Designing an antibody Fv against MJ0319

The starting design is an antibody Fv that sits across helices and neighbouring loops of MJ0319, an uncharacterized protein from Methanocaldococcus jannaschii. All structures and binding outcomes here are computed predictions, not measurements.

Target: MNGIRRIVLDILKPHEPKITDMALKLTSLSNIDGVNITVYEIDKETENVKVTIEGNNLDFDEIQEIIESLGGTIHSIDEVVAGKKIIEEVRTPQDRH

Starting design: VH: EVQLVESGGGLVQPGRSLRLSCTASGFSTTYFNMSWVRQAPGKGLEWVAEIKDIFDNSHTEYAESVKGRFTISRDDSKSIVYLQMNSLRTEDTALYYCTRTLRFYDKETGLYFSRFNVWGKGTTVTVSS VL: DIQMTQSPSSVSASVGDRVTITCRASQSIIKGVNWYQQKPGKAPKLLIYAASNLYSGVPSRFSGSGSGTDFTLTISSLQPEDFASYFCQQGYSNPPTFGGGTKVEME

Predicted structure:
Amino acid sequence: MNGIRRIVLDILKPHEPKITDMALKLTSLSNIDGVNITVYEIDKETENVKVTIEGNNLDFDEIQEIIESLGGTIHSIDEVVAGKKIIEEVRTPQDRH
Amino acid sequence: EVQLVESGGGLVQPGRSLRLSCTASGFSTTYFNMSWVRQAPGKGLEWVAEIKDIFDNSHTEYAESVKGRFTISRDDSKSIVYLQMNSLRTEDTALYYCTRTLRFYDKETGLYFSRFNVWGKGTTVTVSS
Amino acid sequence: DIQMTQSPSSVSASVGDRVTITCRASQSIIKGVNWYQQKPGKAPKLLIYAASNLYSGVPSRFSGSGSGTDFTLTISSLQPEDFASYFCQQGYSNPPTFGGGTKVEME
Repeated sequence: MNGIRRIVLDILKPHEPKITDMALKLTSLSNIDGVNITVYEIDKETENVKVTIEGNNLDFDEIQEIIESLGGTIHSIDEVVAGKKIIEEVRTPQDRH
Repeated sequence: EVQLVESGGGLVQPGRSLRLSCTASGFSTTYFNMSWVRQAPGKGLEWVAEIKDIFDNSHTEYAESVKGRFTISRDDSKSIVYLQMNSLRTEDTALYYCTRTLRFYDKETGLYFSRFNVWGKGTTVTVSS
Repeated sequence: DIQMTQSPSSVSASVGDRVTITCRASQSIIKGVNWYQQKPGKAPKLLIYAASNLYSGVPSRFSGSGSGTDFTLTISSLQPEDFASYFCQQGYSNPPTFGGGTKVEME
């Protein structure tokens, strides 16, 4: 019905193009409601970013294609939310720092 | 759903002008390289023109066969790409496709390679004397 | 301009056959070849990009190989829906250029 609603990706990218370019290019897709990109590691040639995408009926193949066009590599899919209702992660005692 | 729909084709006499439109849905053309590719009857495919995304300042390029006669442009507010075709010749007769171009970064070579990943259905231009 | 020479111009084949189409660039394009399928009256569809990458939604019976100047598209077991024309295209440098096409038709 609403298909995939959220995807969280761990991405390795070159320093250029900037995360602002990546965010704008991703939000140009009409089924994406919003994108958050957070840099969590910066190396000499690359940076690791966490990309959170929310919307309706998200097309992972299209998202992957855009990320790759910007030189990004998807290391992992860290979270997927699907269905009519967005179900948030439930923390358990084992999840504590 | 990502789609491209072309319009504005028709029958025109040589020397006349025609403007093609390409309406994008499902994405904004501002952030993508967009091209026109044509296919003459019974012939292969020929790239005609490209407008780069806004990150490359919407730079335009043209095939030598159309340079000076054709102009590619984009209306960002409407997600429409245009091809203004002036001084039309009989050899411009073709089915004209609007396409979206994407680059692919290849880690092994460190190079970008381009491809046409989305195509419209085409609009026919016939130039007949 | 980089010229793309495609062969054969046509292939007669049966369902289940292995079909191989080749494309040669007039200079090295490294891995910058794409492959498209076109059915009569339809727009081309991307199958393979950057020589060997399978495009989303394309069946795994399609594969691409090669580098430099010589490239191959292979259909491992031809299906009824695979009877169509196939084009290579270089995406290495402007202007993009296409091969002349290969028509795969029923024997």

Numbering runs sequentially along each chain, without an antibody numbering scheme. In CDR-H1, heavy G26 and S28 hydrogen-bond backbone to backbone with target S30 and S28, respectively. Heavy Y31, F32 and F55 together cover target D21, L24, K25, S28 and I66. In CDR-H3, heavy R100 and R115 form salt bridges with target E62 and E65, while light Y55 and S56 hydrogen-bond to target E65 and D61. Each step alters the working design, the best found so far.

1. Would you expect light Y55N to destabilise the complex? Yes, it is predicted to be less stable. This CDR-L2 tyrosine lies against target E65 and hydrogen-bonds to it, whereas the shorter asparagine hardly reaches it. The heavy R115 salt bridge to that glutamate also disappears, so poorer engagement of target E65 is the likely cause. The tyrosine stays.

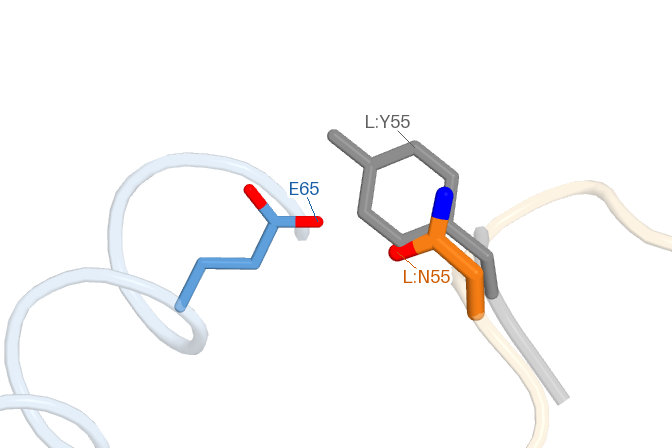
Light Y55N beside target E65, with the old side chain gray, the new one orange and target residues blue. Throughout, dashed lines are the polar contacts of just the one model drawn; some don't hold up in repeat predictions, and the text doesn't count them.

2. Does heavy N117R hurt or help binding? It hurts slightly in the prediction and is dropped. In CDR-H3, arginine replaces a hydrogen bond to target E65 with salt bridges to target E62 and E65. However, heavy Y31, heavy L102 and light Y55 each lose some packing, which may outweigh the added charge pairing.

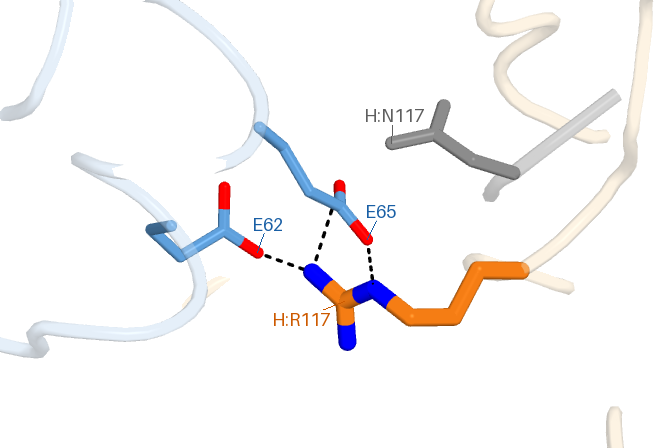
Heavy N117R with target E62 and E65.

3. Are heavy F104R and Y112Q together a gain-of-affinity change? No, predicted affinity falls sharply, and neither is kept. These CDR-H3 rings only graze the target, the first at E68 and the second at P17 and S69 to G71. With polar replacements, the binder cannot be placed reliably. Such faint starting contacts do not explain the size of the loss, and neither substitution can be singled out.

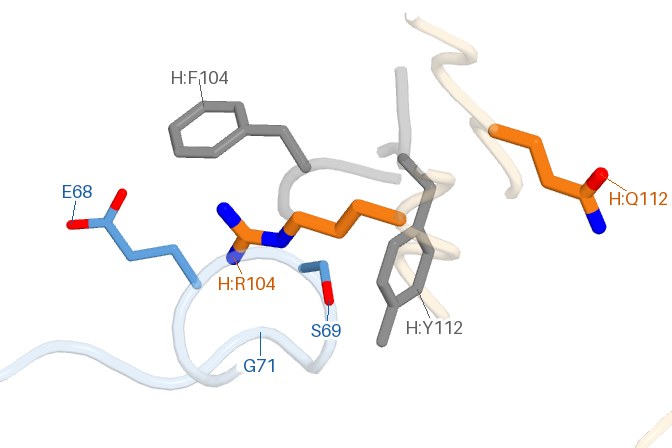
Heavy F104R and Y112Q near target E68, S69 and G71, with the old binder laid onto the new pose.

4. Would you expect heavy R103S with light Y49N to destabilise the complex? No, it is likely stabilised slightly, and both enter the working design. Heavy 103 in CDR-H3 still only brushes target S69, and light 49 in the framework gives up a marginal contact with target E68. The benefit may be indirect: heavy V2 and F27 settle against target E62 and L29, although light S56 lets go of target D61.

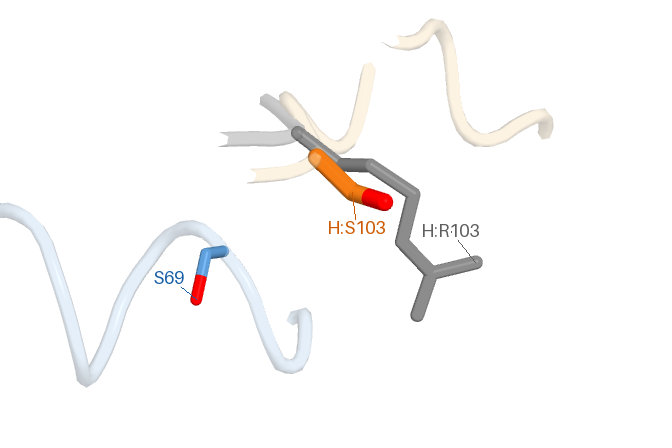
Heavy R103S beside target S69.

5. Say whether heavy F27K with heavy S103L hurts or helps. It hurts predicted binding, so both are discarded. The CDR-H1 lysine stretches along target S28 to S30 and bonds to the backbone of target L29, where phenylalanine simply rested. Heavy 103 remains peripheral. Meanwhile heavy G26 and S28 lose their backbone pairing with the target, a plausible cost that the new contacts do not repay.

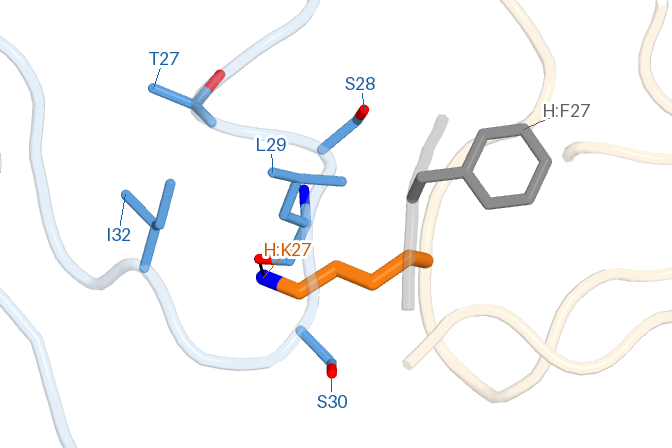
Heavy F27K near target S28, L29 and S30, with the old binder laid onto the new pose.

6. Do heavy G26N and L102Q raise affinity? No, they lower modelled affinity and are left behind. Asparagine keeps the backbone bonds to target S30 and adds a side-chain bond. In CDR-H3, glutamine hydrogen-bonds to target E65 and S69, which leucine covered, while light Y55 loses its bond to target E65. Buried polar groups must shed water, so new hydrogen bonds may bring no net gain, though either substitution could be responsible.

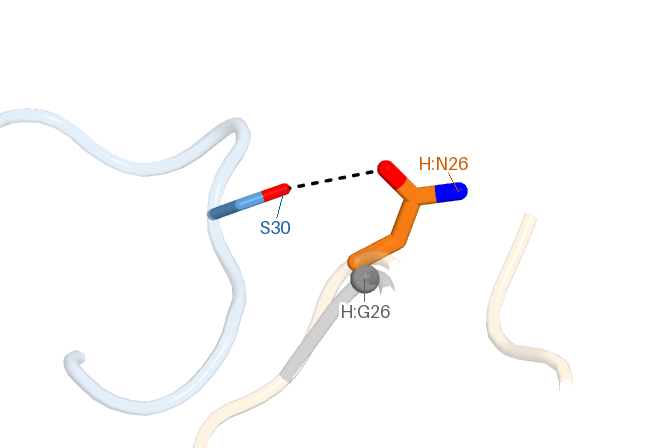
Heavy G26N beside target S30.

7. Would heavy S28A with light Y55R destabilise the complex? No, it is predicted to be more stable, and both are carried forward. Alanine preserves the backbone bond and packing at target S28. Arginine exchanges the tyrosine's contacts with target E65 for salt bridges to target E65 and E68. A long, positive side chain plausibly suits this acidic helix face, but its contribution is not isolated.

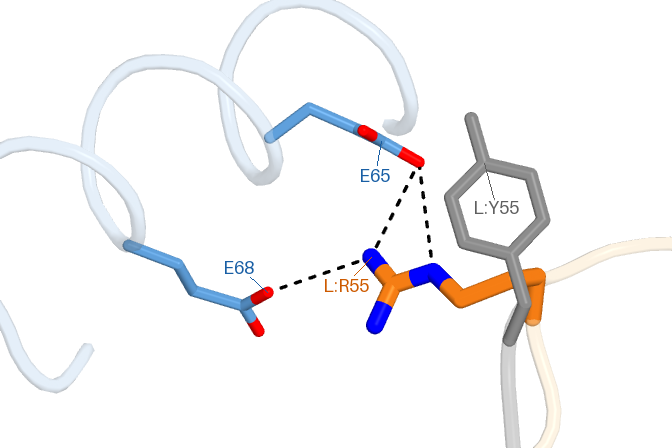
Light Y55R with target E65 and E68.

8. Does heavy Y112W hurt or help binding? It helps in the prediction and joins the working design. Tyrosine rests on target L70, whereas tryptophan spans target P17, L70 and G71. Proline, leucine and the exposed backbone of glycine offer a good seat for a broad ring, which probably outweighs the lost contact between heavy Y105 and target P14.

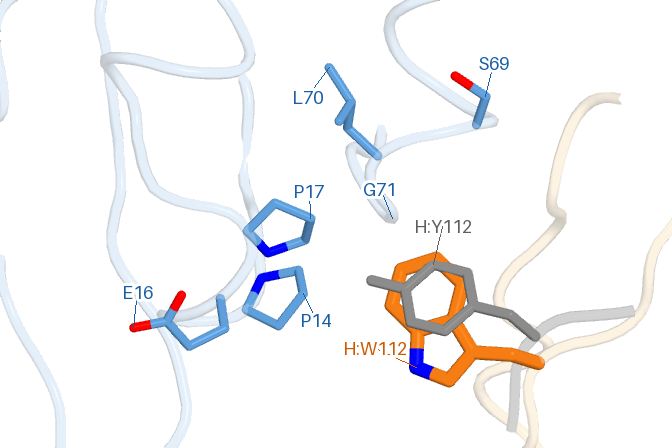
Heavy Y112W with target residues including P17, L70 and G71.

9. Is heavy G26A a gain-of-affinity substitution? No, computed affinity is about unchanged, and glycine stays. The bond to target S30 uses backbone atoms, which alanine also supplies. Light S56 loses its bond to target D61, and heavy E1 approaches the similarly charged target D59, without an evident net cost.

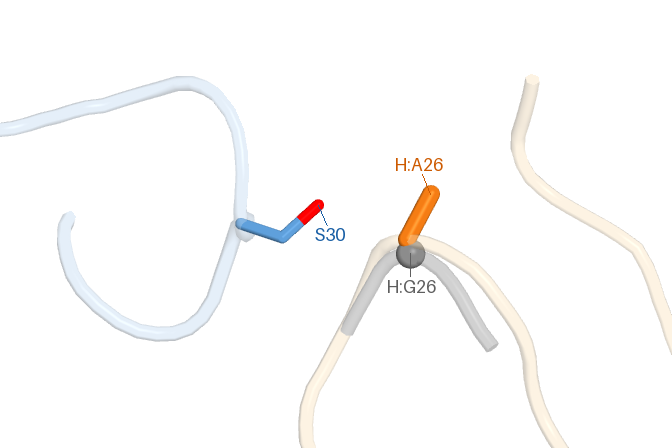
Heavy G26A beside target S30.

10. Would you expect heavy K107S to destabilise the complex? No, predicted stability stays about the same. This CDR-H3 lysine only skims target T73, and serine makes no lasting contact, so there seems little to lose. The working design keeps lysine.

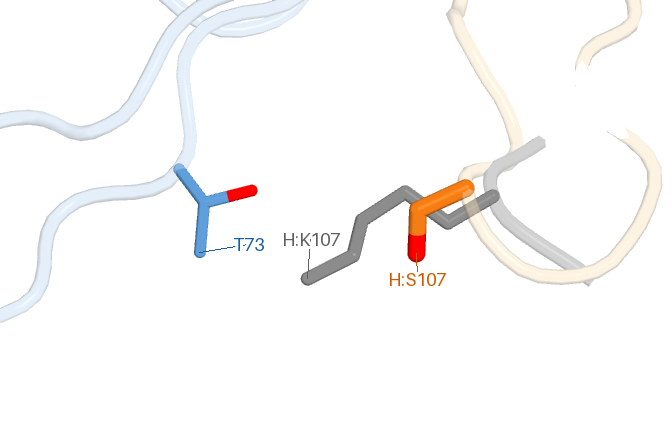
Heavy K107S near target T73.

11. Say whether heavy Y31W with heavy R115Q hurts or helps. It hurts predicted binding greatly and is rejected. Tryptophan remains against target L24 and S28 but loses target K25. Neutral glutamine gives up the salt bridge to target E65 and finds no steady partner. Either loss could matter, and a new bond from heavy N117 to target E65 does not rescue the pair.

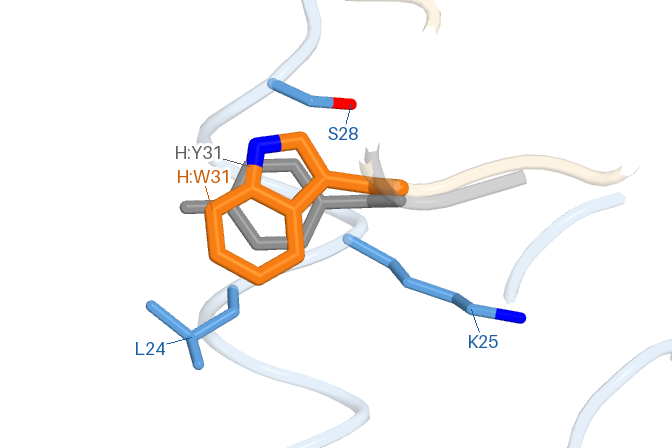
Heavy Y31W with target L24, K25 and S28.

12. Do heavy A28E and F55N raise affinity? Yes, predicted affinity improves slightly, and both are adopted. Glutamate retains the backbone bond to target S28. In CDR-H2, asparagine surrenders the ring's packing against target D21, L24 and K25, and heavy D53 loses a salt bridge to target K25. A closer CDR-H1 fit may compensate, as heavy G26, F27 and F32 gain contacts with target S30, L29 and K25.

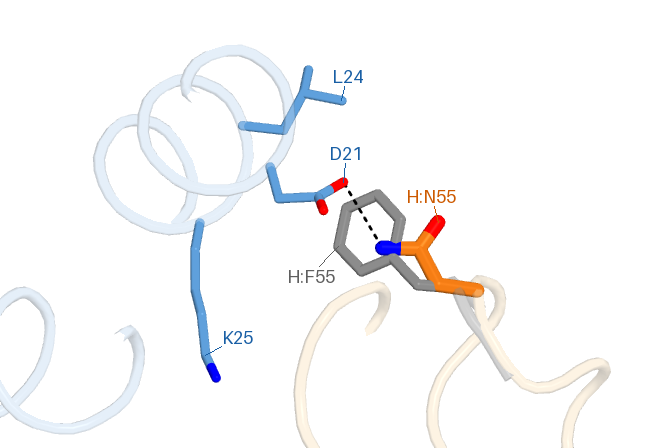
Heavy F55N with target D21, L24 and K25.

13. Would heavy S103N with heavy K107M destabilise the complex? No, modelled stability is much the same, and neither is retained. Heavy 103 stays at the fringe of target E68 and S69. Heavy K107 now hydrogen-bonds to target T73 in the working design, and methionine loses that bond, but small gains elsewhere may offset it.

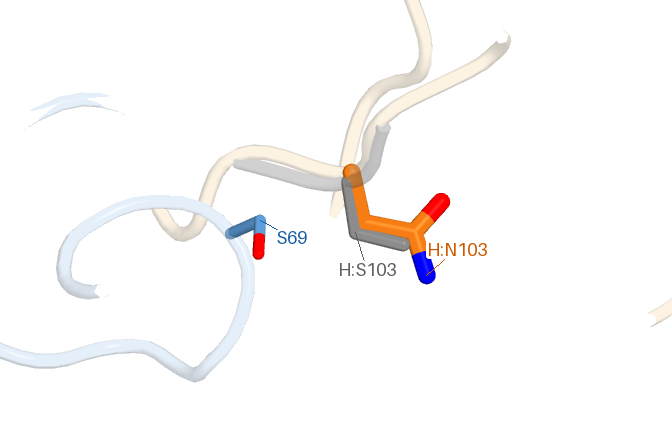
Heavy S103N beside target S69.

14. Does heavy K107N hurt or help binding? Neither, by prediction, so lysine remains. The hydrogen bond to target T73 disappears with no other contact changing. This cleaner comparison suggests that the bond contributes little, perhaps because water can satisfy the same groups.

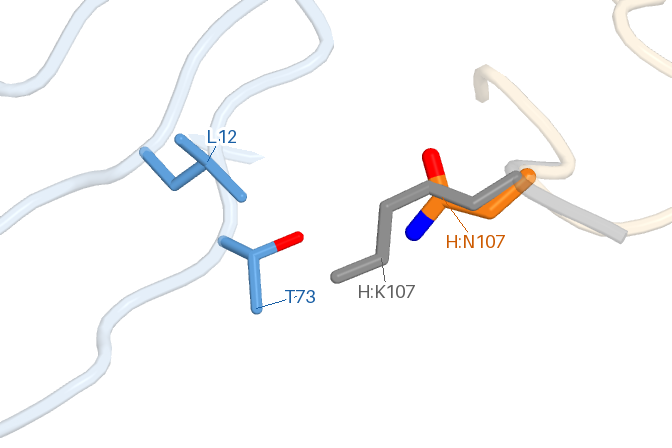
Heavy K107N near target L12 and T73.

15. Are heavy E28S and W112Y a gain-of-affinity pair? No, these reversions reduce predicted affinity and are set aside. Serine keeps the backbone bond to target S28. Tyrosine bonds to the backbones of target E16 and L70 but no longer covers target P17 and G71. Together with step 8, this suggests that broad ring contact is worth more here than added hydrogen bonds, though heavy 28 may contribute.

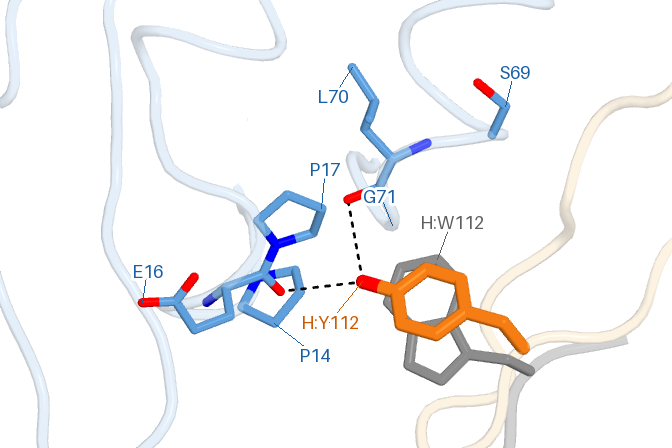
Heavy W112Y with target residues including E16, P17, L70 and G71.

16. Would you expect heavy F27Q with heavy S103K to destabilise the complex? No, stability likely stays about level, and the working design stands. Glutamine lies against target L29 as phenylalanine does, so a ring seems unnecessary there. Unlike in step 5, the neighbouring backbone bonds survive. Lysine remains at the edge of target E68 and S69 and forms no salt bridge.

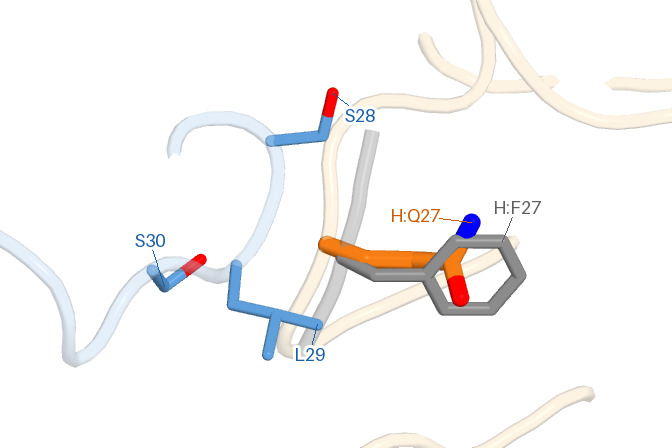
Heavy F27Q with target S28, L29 and S30.

17. Say whether heavy S103K with light R55H hurts or helps. Neither: predicted binding is about equal, and the pair is not taken up. Lysine again scarcely meets the target. Histidine replaces the salt bridges to target E65 and E68 with a hydrogen bond to target E65. Read alongside steps 1 and 7, this suggests that reaching that glutamate matters more than carrying a full charge.

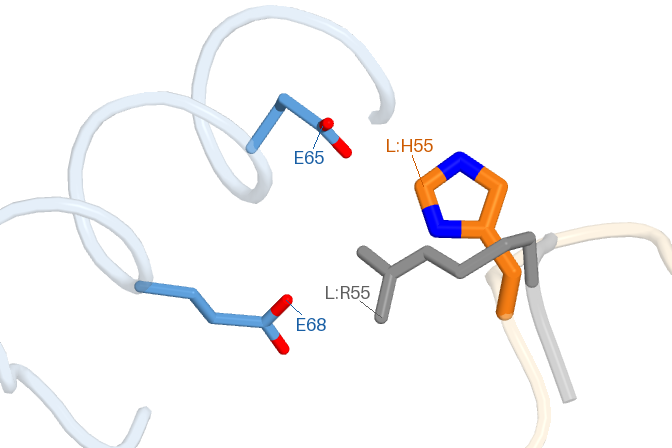
Light R55H with target E65 and E68.

The best design overall comes from step 12 and carries heavy S28E, F55N, R103S and Y112W with light Y49N and Y55R. It is predicted to bind far better than the start, with moderate confidence in the modelled interface.

Final design: VH: EVQLVESGGGLVQPGRSLRLSCTASGFETTYFNMSWVRQAPGKGLEWVAEIKDINDNSHTEYAESVKGRFTISRDDSKSIVYLQMNSLRTEDTALYYCTRTLSFYDKETGLWFSRFNVWGKGTTVTVSS VL: DIQMTQSPSSVSASVGDRVTITCRASQSIIKGVNWYQQKPGKAPKLLINAASNLRSGVPSRFSGSGSGTDFTLTISSLQPEDFASYFCQQGYSNPPTFGGGTKVEME

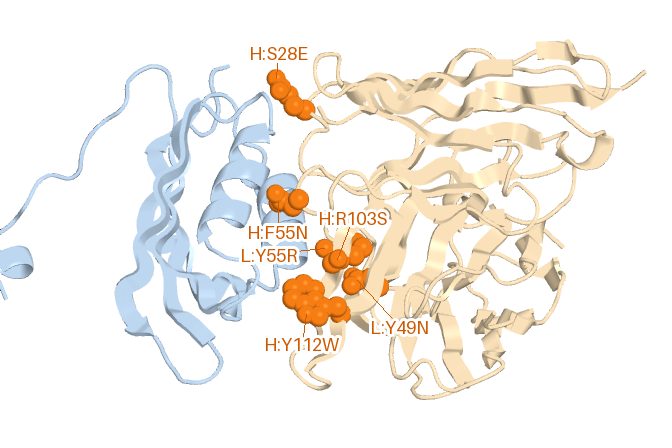
The whole final complex, with the target pale blue, the binder pale orange and side chains that differ from the start as orange spheres.

On the target's acidic helix, the predictions favor positive or hydrogen-bonding side chains long enough to reach the glutamates. Heavy R100 meets target E62, heavy R115 meets target E65, and arginine or histidine at light 55 also engages target E65. Over target P17, L70 and G71, they favor a broad aromatic ring: tryptophan at heavy 112 is the only improvement traced to a single substitution. Along target S28 to S30, they favor intact backbone pairing from heavy 26 and 28, with some freedom in the side chains, while heavy Y31 and F32 cover the adjoining helix. Heavy 103 and 107 tolerate several residues, and heavy 55 appears not to need its ring.

The predictions argue against a residue too short to reach from light 55, against disturbing the CDR-H1 backbone bonds, and mildly against another arginine at heavy 117. Paired substitutions also suggest caution about polar replacements for heavy L102, F104 or the ring at heavy 112, and about enlarging heavy Y31 while neutralising heavy R115. On this target, extra polar contacts often fail to improve predicted binding when they displace existing packing.